# Minibinder design against 5-formyltetrahydrofolate cyclo-ligase from Candidatus Epulonipiscium sp.

Target sequence: MTIISEQEKEKLRQSFLKKRNSMDTHEIKNYSRKICDRIIHSTLYQKSQKIFTFVSFGTEVDTTPLIIHALSNHKMVAVPKVFSKTRKMIFSRITDLNELGKGHFGILEPPSSLLREETSDEKTLFIVPGLIFDIEKYRIGYGGGYYDIYFKKNLSSAITIGVAYDFQVISKIPRESHDISLDWIVTEKRCI

Starting binder: MLKFLKSLDFEELEDLKEEAIDKFKESGSDVKRFLSYFKSLKGMSKKENLIFMLELMYYYLFR

This is the structural model for those sequences.
Amino acid sequence: MTIISEQEKEKLRQSFLKKRNSMDTHEIKNYSRKICDRIIHSTLYQKSQKIFTFVSFGTEVDTTPLIIHALSNHKMVAVPKVFSKTRKMIFSRITDLNELGKGHFGILEPPSSLLREETSDEKTLFIVPGLIFDIEKYRIGYGGGYYDIYFKKNLSSAITIGVAYDFQVISKIPRESHDISLDWIVTEKRCI
Amino acid sequence: MLKFLKSLDFEELEDLKEEAIDKFKESGSDVKRFLSYFKSLKGMSKKENLIFMLELMYYYLFR
């Protein structure tokens, strides 16, 4: 069995990053607001007590409205800290977006002096990034494997929501039999 | 990040590429294989292609 699916995945990553980068600032802001509003008004979010979410970078869906709402509504918010040498990711609690500093290559993350590692439970909602999703809720991320590795060890009974612009959702991505699907995908147009 | 990368000259971008390659090696990642998936995209200058490669490398390493 060849690894043709890895080549296909990389071709898809290049294609979809290029397409996502063609969005202008107003599109990103408008669509991200709609995505965040769909999550905020969902029963899943309203019942959750912990929000584990990425802090947006580049042309990613802007999670800032979701983070601000969660903090203002007394939910615990945790954001990723990545250790590229070991390919480890943790989620670290924040109380304000101003706690974030520039990390590797300008990506916002908690400074090492303020790390407050948190673990997920049944009241946790994960907000998950990616480049491509499919209608069966499988995801192609950025290739480093951080979320895939994290979920195999730490997912337990938490709920996962992929956030994407609607064009990032296609009918089927290449995948392996042991891949784990997300629970939901939310775009500016729909909830799957 | 794209705006930042576009502000750099070619020499600065090459320095960042070398730094990213070192990070790949430190993580145990196969950088030669990763780079082999890149070819100049039609309609991209040499600088634009380098910026795009760097974007994908940053996302790979840190997202």

All structures and binding outcomes described here were predicted computationally, not measured.

## L to S at position 2, Y to H at 60, F to Y at 62, R to H at 63

These replacements, at the binder's two ends, together made predicted binding stronger. Loop residue S2 gave up leucine's contact with target N21. In helix 4, H60 stayed against target G143 and G144, trading a hydrogen bond to R87 for one to the G143 backbone, while Y62 kept phenylalanine's partners. Terminal H63 hydrogen-bonded to target E60 in place of arginine's salt bridge and stayed beside Y142, but lost V55 and I107. No single replacement could be credited, and all were carried forward in the current lead.

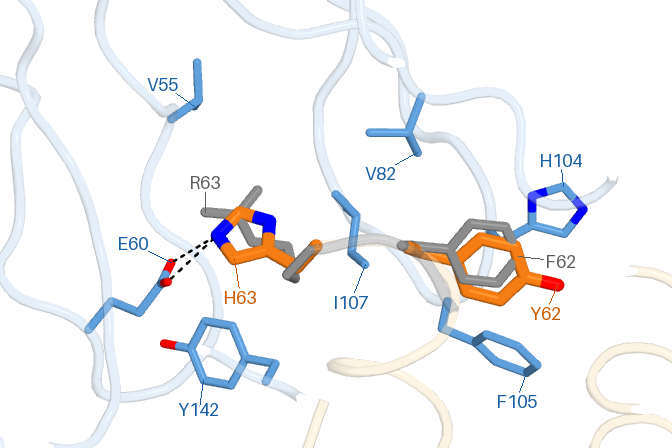
R to H at 63 and F to Y at 62 near target E60, F105 and Y142, with old side chains gray, new ones orange and target residues blue. Here and below, any dashes link polar atoms that lie close in one sampled model; a bond that most other predictions lack is treated as absent in the text.

## K to E at position 39, F to H at 52, Y to K at 59, Y to I at 62

Computed binding fell sharply, and the model could not place this candidate reliably. Loop residue K39 had only grazed target Q14, but the other replacements changed well-engaged rings in helix 4. F52 had rested on target Q14, L17 and K18, Y59 on L17, F57, E60 and Y142, and Y62 on S84, H104, F105 and I107. Losing so much nonpolar surface was a plausible cause.

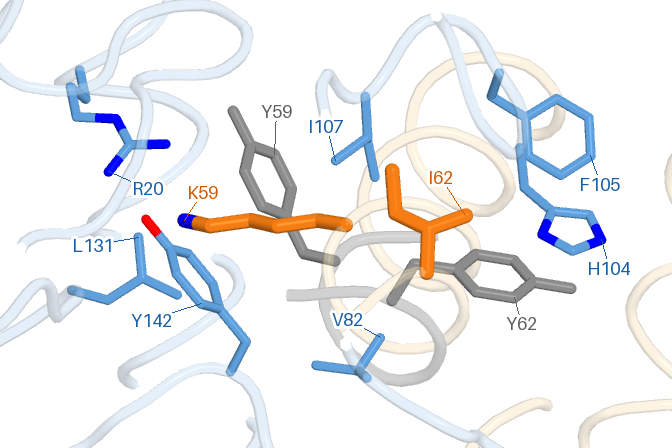
Y to K at 59 and Y to I at 62, laid onto the earlier pose near target R20, F105 and Y142.

## R to P at position 33, L to R at 41, Y to W at 58, Y to F at 62

This candidate was much less likely to bind, by the model. In helix 4, W58 and F62 kept their predecessors' partners, including target F105. Loop residue R41, however, put a positive charge beside target K18, where leucine had made a nonpolar contact. P33 reached target E10, but proline can distort a helix, and Y37, also in helix 3, lost target I3, E6 and Q7. Repulsion or distortion could each have contributed.

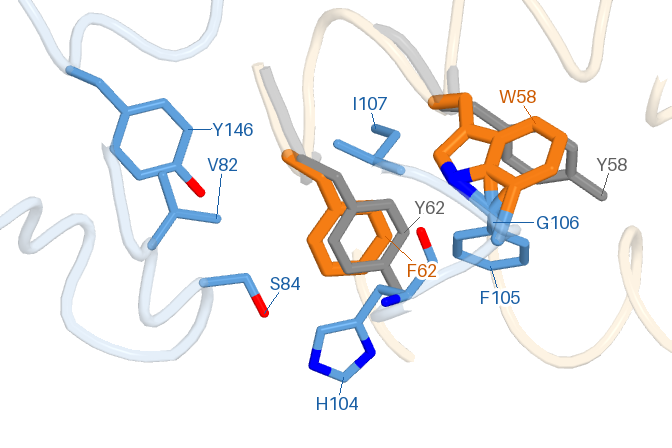
Y to F at 62 and Y to W at 58 near target H104, F105 and I107.

## Y to I at position 58

This single replacement in helix 4 was predicted to improve binding. Tyrosine had touched only target F105, whereas isoleucine reached F57, F105 and I107. A compact, branched side chain apparently suited this hydrophobic cluster better. Binder F4 also gained target G106, and binder E19 gained H104 and F105, although binder Y37 and H60 each lost a hydrogen bond and Y62 left target S84. The candidate became the current lead.

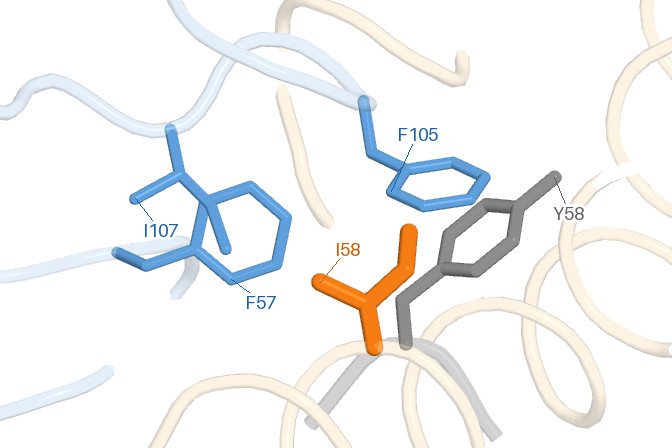
Y to I at 58 among target F57, F105 and I107.

## D to E at position 22, F to H at 34, Y to M at 37, L to A at 54

Predicted binding was far weaker. In helix 3, H34 only brushed target E10, which phenylalanine had lain against, while M37 preserved tyrosine's contacts with Q7, E10 and Q14. Positions 22 (helix 2) and 54 (helix 4) had no consistent target partner before or after. Such modest contact changes hardly explained the drop, so the binder's own packing may have suffered.

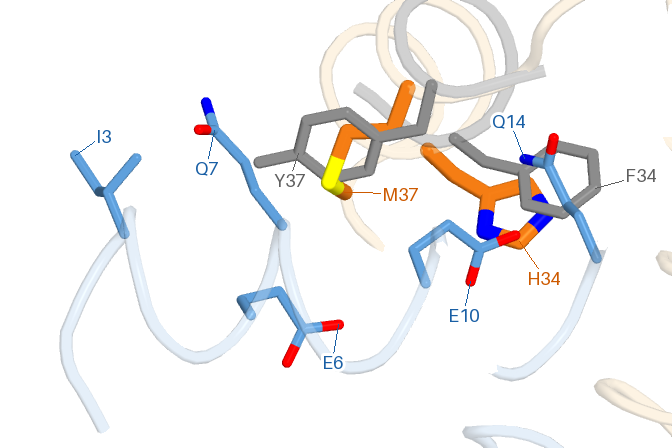
Y to M at 37 and F to H at 34 near target Q7, E10 and Q14.

## K to I at position 39, F to T at 52, L to F at 56, Y to R at 59

Together these were predicted to impair binding severely. Loop position 39 lost its backbone hydrogen bond to target Q14. In helix 4, T52 kept target L17 and hydrogen-bonded to N21 but lost Q14 and K18, while F56 traded Q14 for R13, L131 and Y142. R59 formed a salt bridge with target E60 but lost L17 and R20. The new contacts evidently did not compensate, and the current lead stayed.

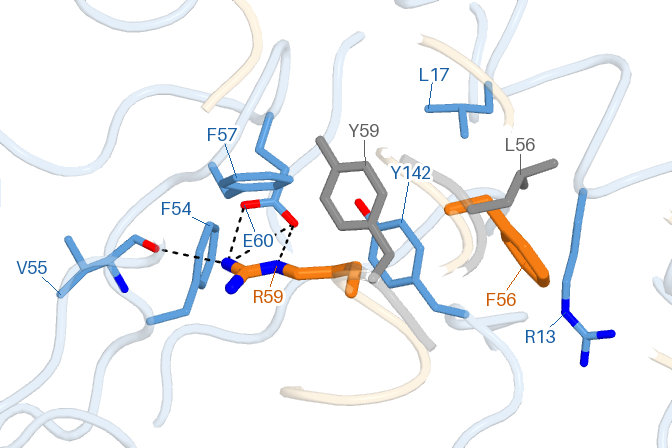
Y to R at 59 and L to F at 56 near target R13, L17, E60 and Y142.

## R to K at position 33

Computed binding was essentially unchanged. Both side chains at this helix 3 position merely skimmed target I3, so exchanging one long, positive residue for another probably mattered little. The current lead kept arginine.

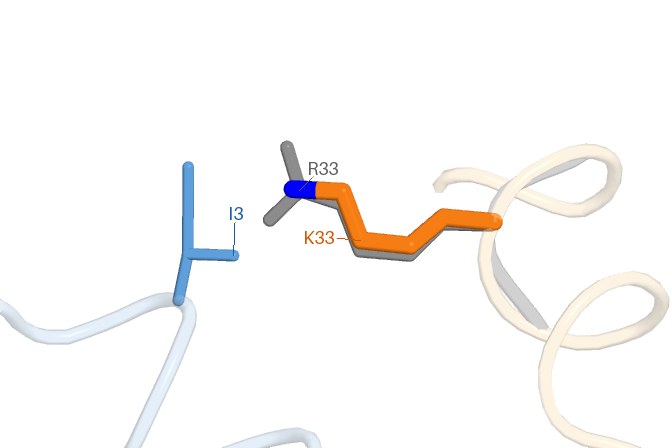
R to K at 33 beside target I3.

## Y to F at position 59

Predicted binding held about level. Tyrosine in helix 4 had hydrogen-bonded to target R20 and the F57 backbone. Phenylalanine, lacking the hydroxyl, lost both bonds and the L17 contact, yet remained against target F57, E60 and Y142. The ring therefore seemed to matter more than the hydroxyl. The current lead retained tyrosine.

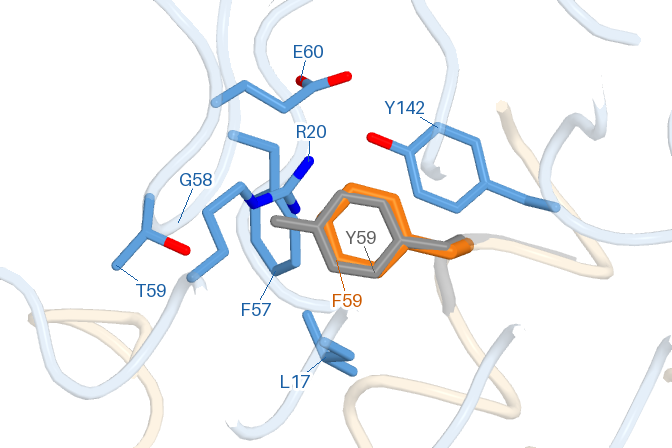
Y to F at 59 near target R20, F57, E60 and Y142.

## L to I at position 56

Computed binding went down. Leucine in helix 4 had touched target Q14 and L17, while isoleucine reached only Q14. The two are the same size, but isoleucine branches closer to the backbone, which probably cost it the hydrophobic contact with L17.

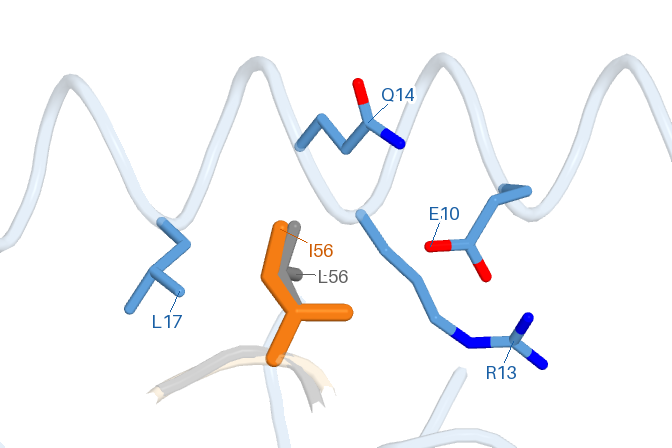
L to I at 56 near target Q14 and L17.

## E to Y at position 26

The model judged this candidate far less likely to bind and found no dependable bound arrangement. Glutamate in helix 2 had rested against target K85. A bulky ring may have fitted poorly there, but without a reliable structure the cause remained uncertain.

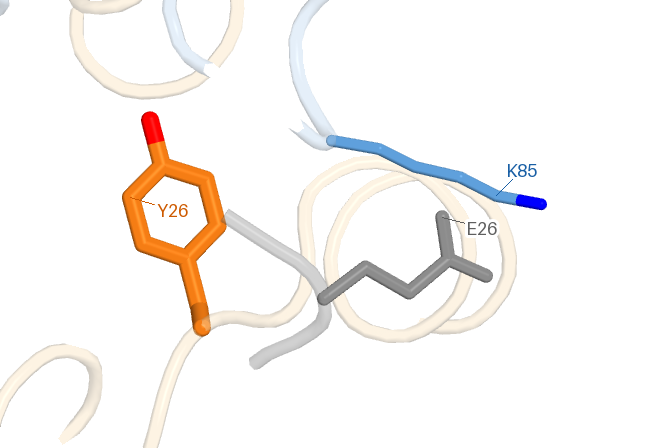
E to Y at 26, laid onto the earlier pose beside target K85.

## L to F at position 16, S to Q at 27, L to S at 56, Y to W at 59

Predicted binding became much weaker. In helix 2, F16 stayed on target F105, and Q27 added hydrogen bonds to S84 and Y146. In helix 4, small, polar S56 lost target Q14 and scarcely reached L17, while W59 kept tyrosine's packing without its hydrogen bonds. Binder F4 and A20 also left target F105. Thinner hydrophobic coverage may have outweighed the polar gains, though no replacement was isolated.

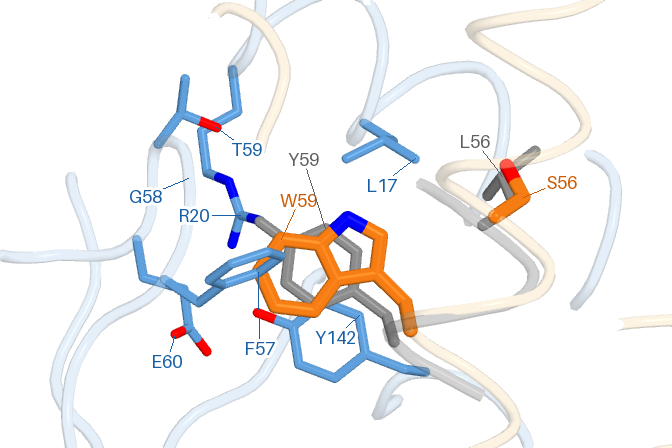
Y to W at 59 and L to S at 56 near target L17, R20, F57 and Y142.

## G to Q at position 28, L to D at 41, F to Q at 52, H to D at 63

This combination was predicted to impair binding. Loop residue Q28 lost glycine's faint contact with target R87, and loop residue D41 formed a salt bridge with K18. In helix 4, Q52 exchanged the ring's broad contact for a hydrogen bond to the target's Q14 backbone. Terminal D63 put a negative charge near target E60, histidine's former hydrogen-bond partner. That repulsion and the missing ring plausibly outweighed the salt bridge.

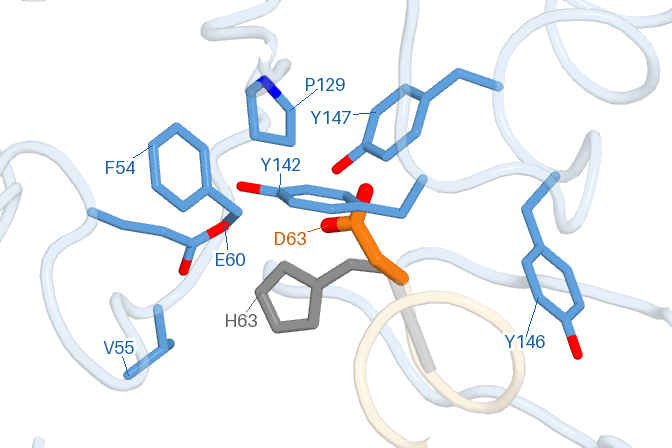
H to D at 63 near target E60 and Y142.

## E to R at position 26

Reversing this helix 2 charge left computed binding about the same. Arginine made only a glancing contact with target K85, so glutamate's negative charge and closer contact appeared dispensable. Unlike tyrosine, a flexible polar side chain may simply have been able to move aside. The current lead kept glutamate.

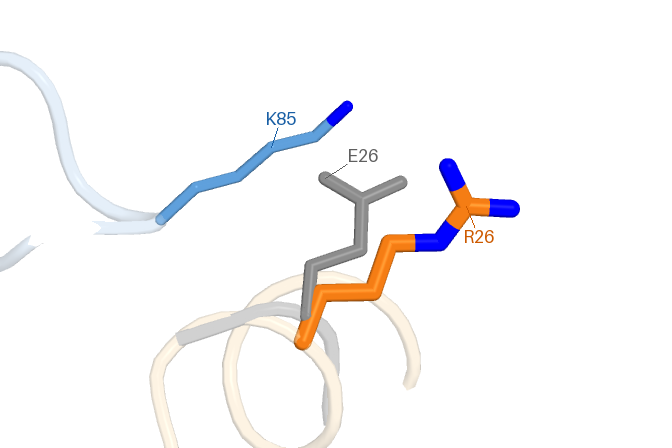
E to R at 26 beside target K85.

## Y to R at position 59

On its own, this helix 4 replacement sent computed binding steeply down. Arginine made a salt bridge with target E60 and hydrogen bonds to Y142 and the F57 backbone, but brought its positive charge close to R20. Binder I58 also lost target F57. Since phenylalanine had been tolerated, the likely problem was replacing a neutral ring with a charge that R20 repelled.

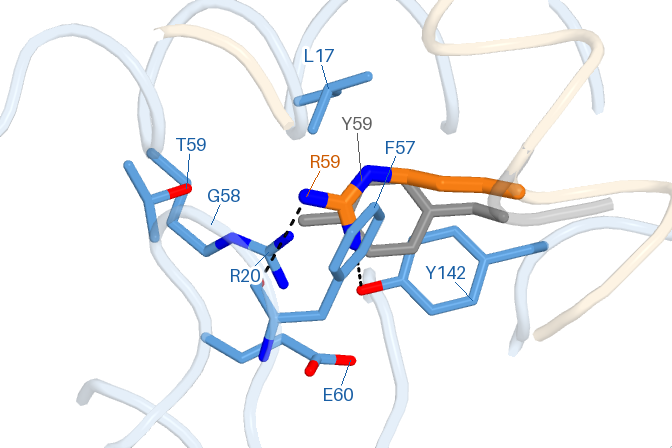
Y to R at 59 near target R20, F57, E60 and Y142.

## F to W at position 34

Predicted binding was far weaker. Tryptophan in helix 3 still touched target E10, as phenylalanine had. However, binder Y37 lost its backbone hydrogen bond to target Q14, binder L41 left K18, and binder H60 left G144. The larger ring may have shifted how the binder sat.

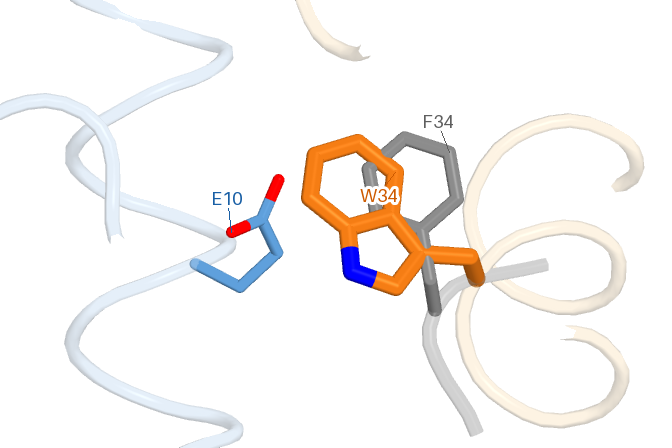
F to W at 34 beside target E10.

## The final design

The best design overall came from Y to I at position 58, added to the earlier replacements that gave S2, H60, Y62 and H63. Its predicted binding was much stronger than the starting binder's, and its interface was modelled with confidence.

Final binder: MSKFLKSLDFEELEDLKEEAIDKFKESGSDVKRFLSYFKSLKGMSKKENLIFMLELMIYHLYH

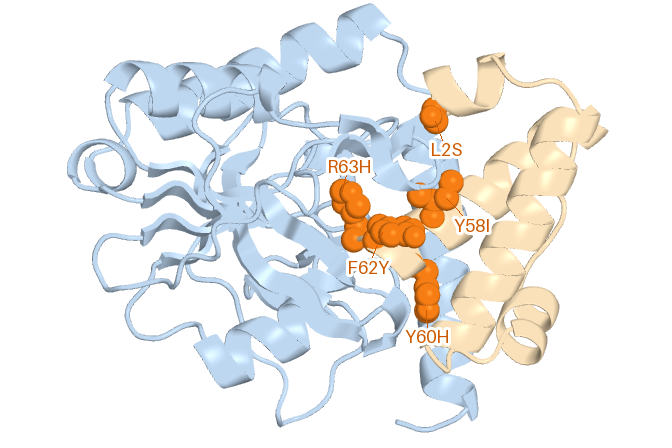
The final complex, with the target pale blue, the binder pale orange and side chains that differ from the start as orange spheres.

## What the predictions favored

Binder helix 4 carried most of the interface. The predictions favored a compact hydrophobic residue at 58, against target F57, F105 and I107, and a neutral ring, Y or F, at 59, against target F57, E60 and Y142. Leucine was preferred over isoleucine at 56, facing target Q14 and L17. Outside that helix, phenylalanine at 34 beside target E10 fared better than tryptophan.

Evidence elsewhere came from combined replacements and was less certain. It was consistent with keeping binder F52 against target Q14, L17 and K18, a ring at 62 by target F105 and I107, and histidines at 60 and 63.

The predictions argued against a positive charge at binder position 59 near target R20 and against tyrosine at 26. More tentatively, they disfavored a positive charge at 41 near target K18 and a negative one at 63 near target E60. New salt bridges and hydrogen bonds did not rescue predicted binding in candidates that gave up well-fitted nonpolar side chains.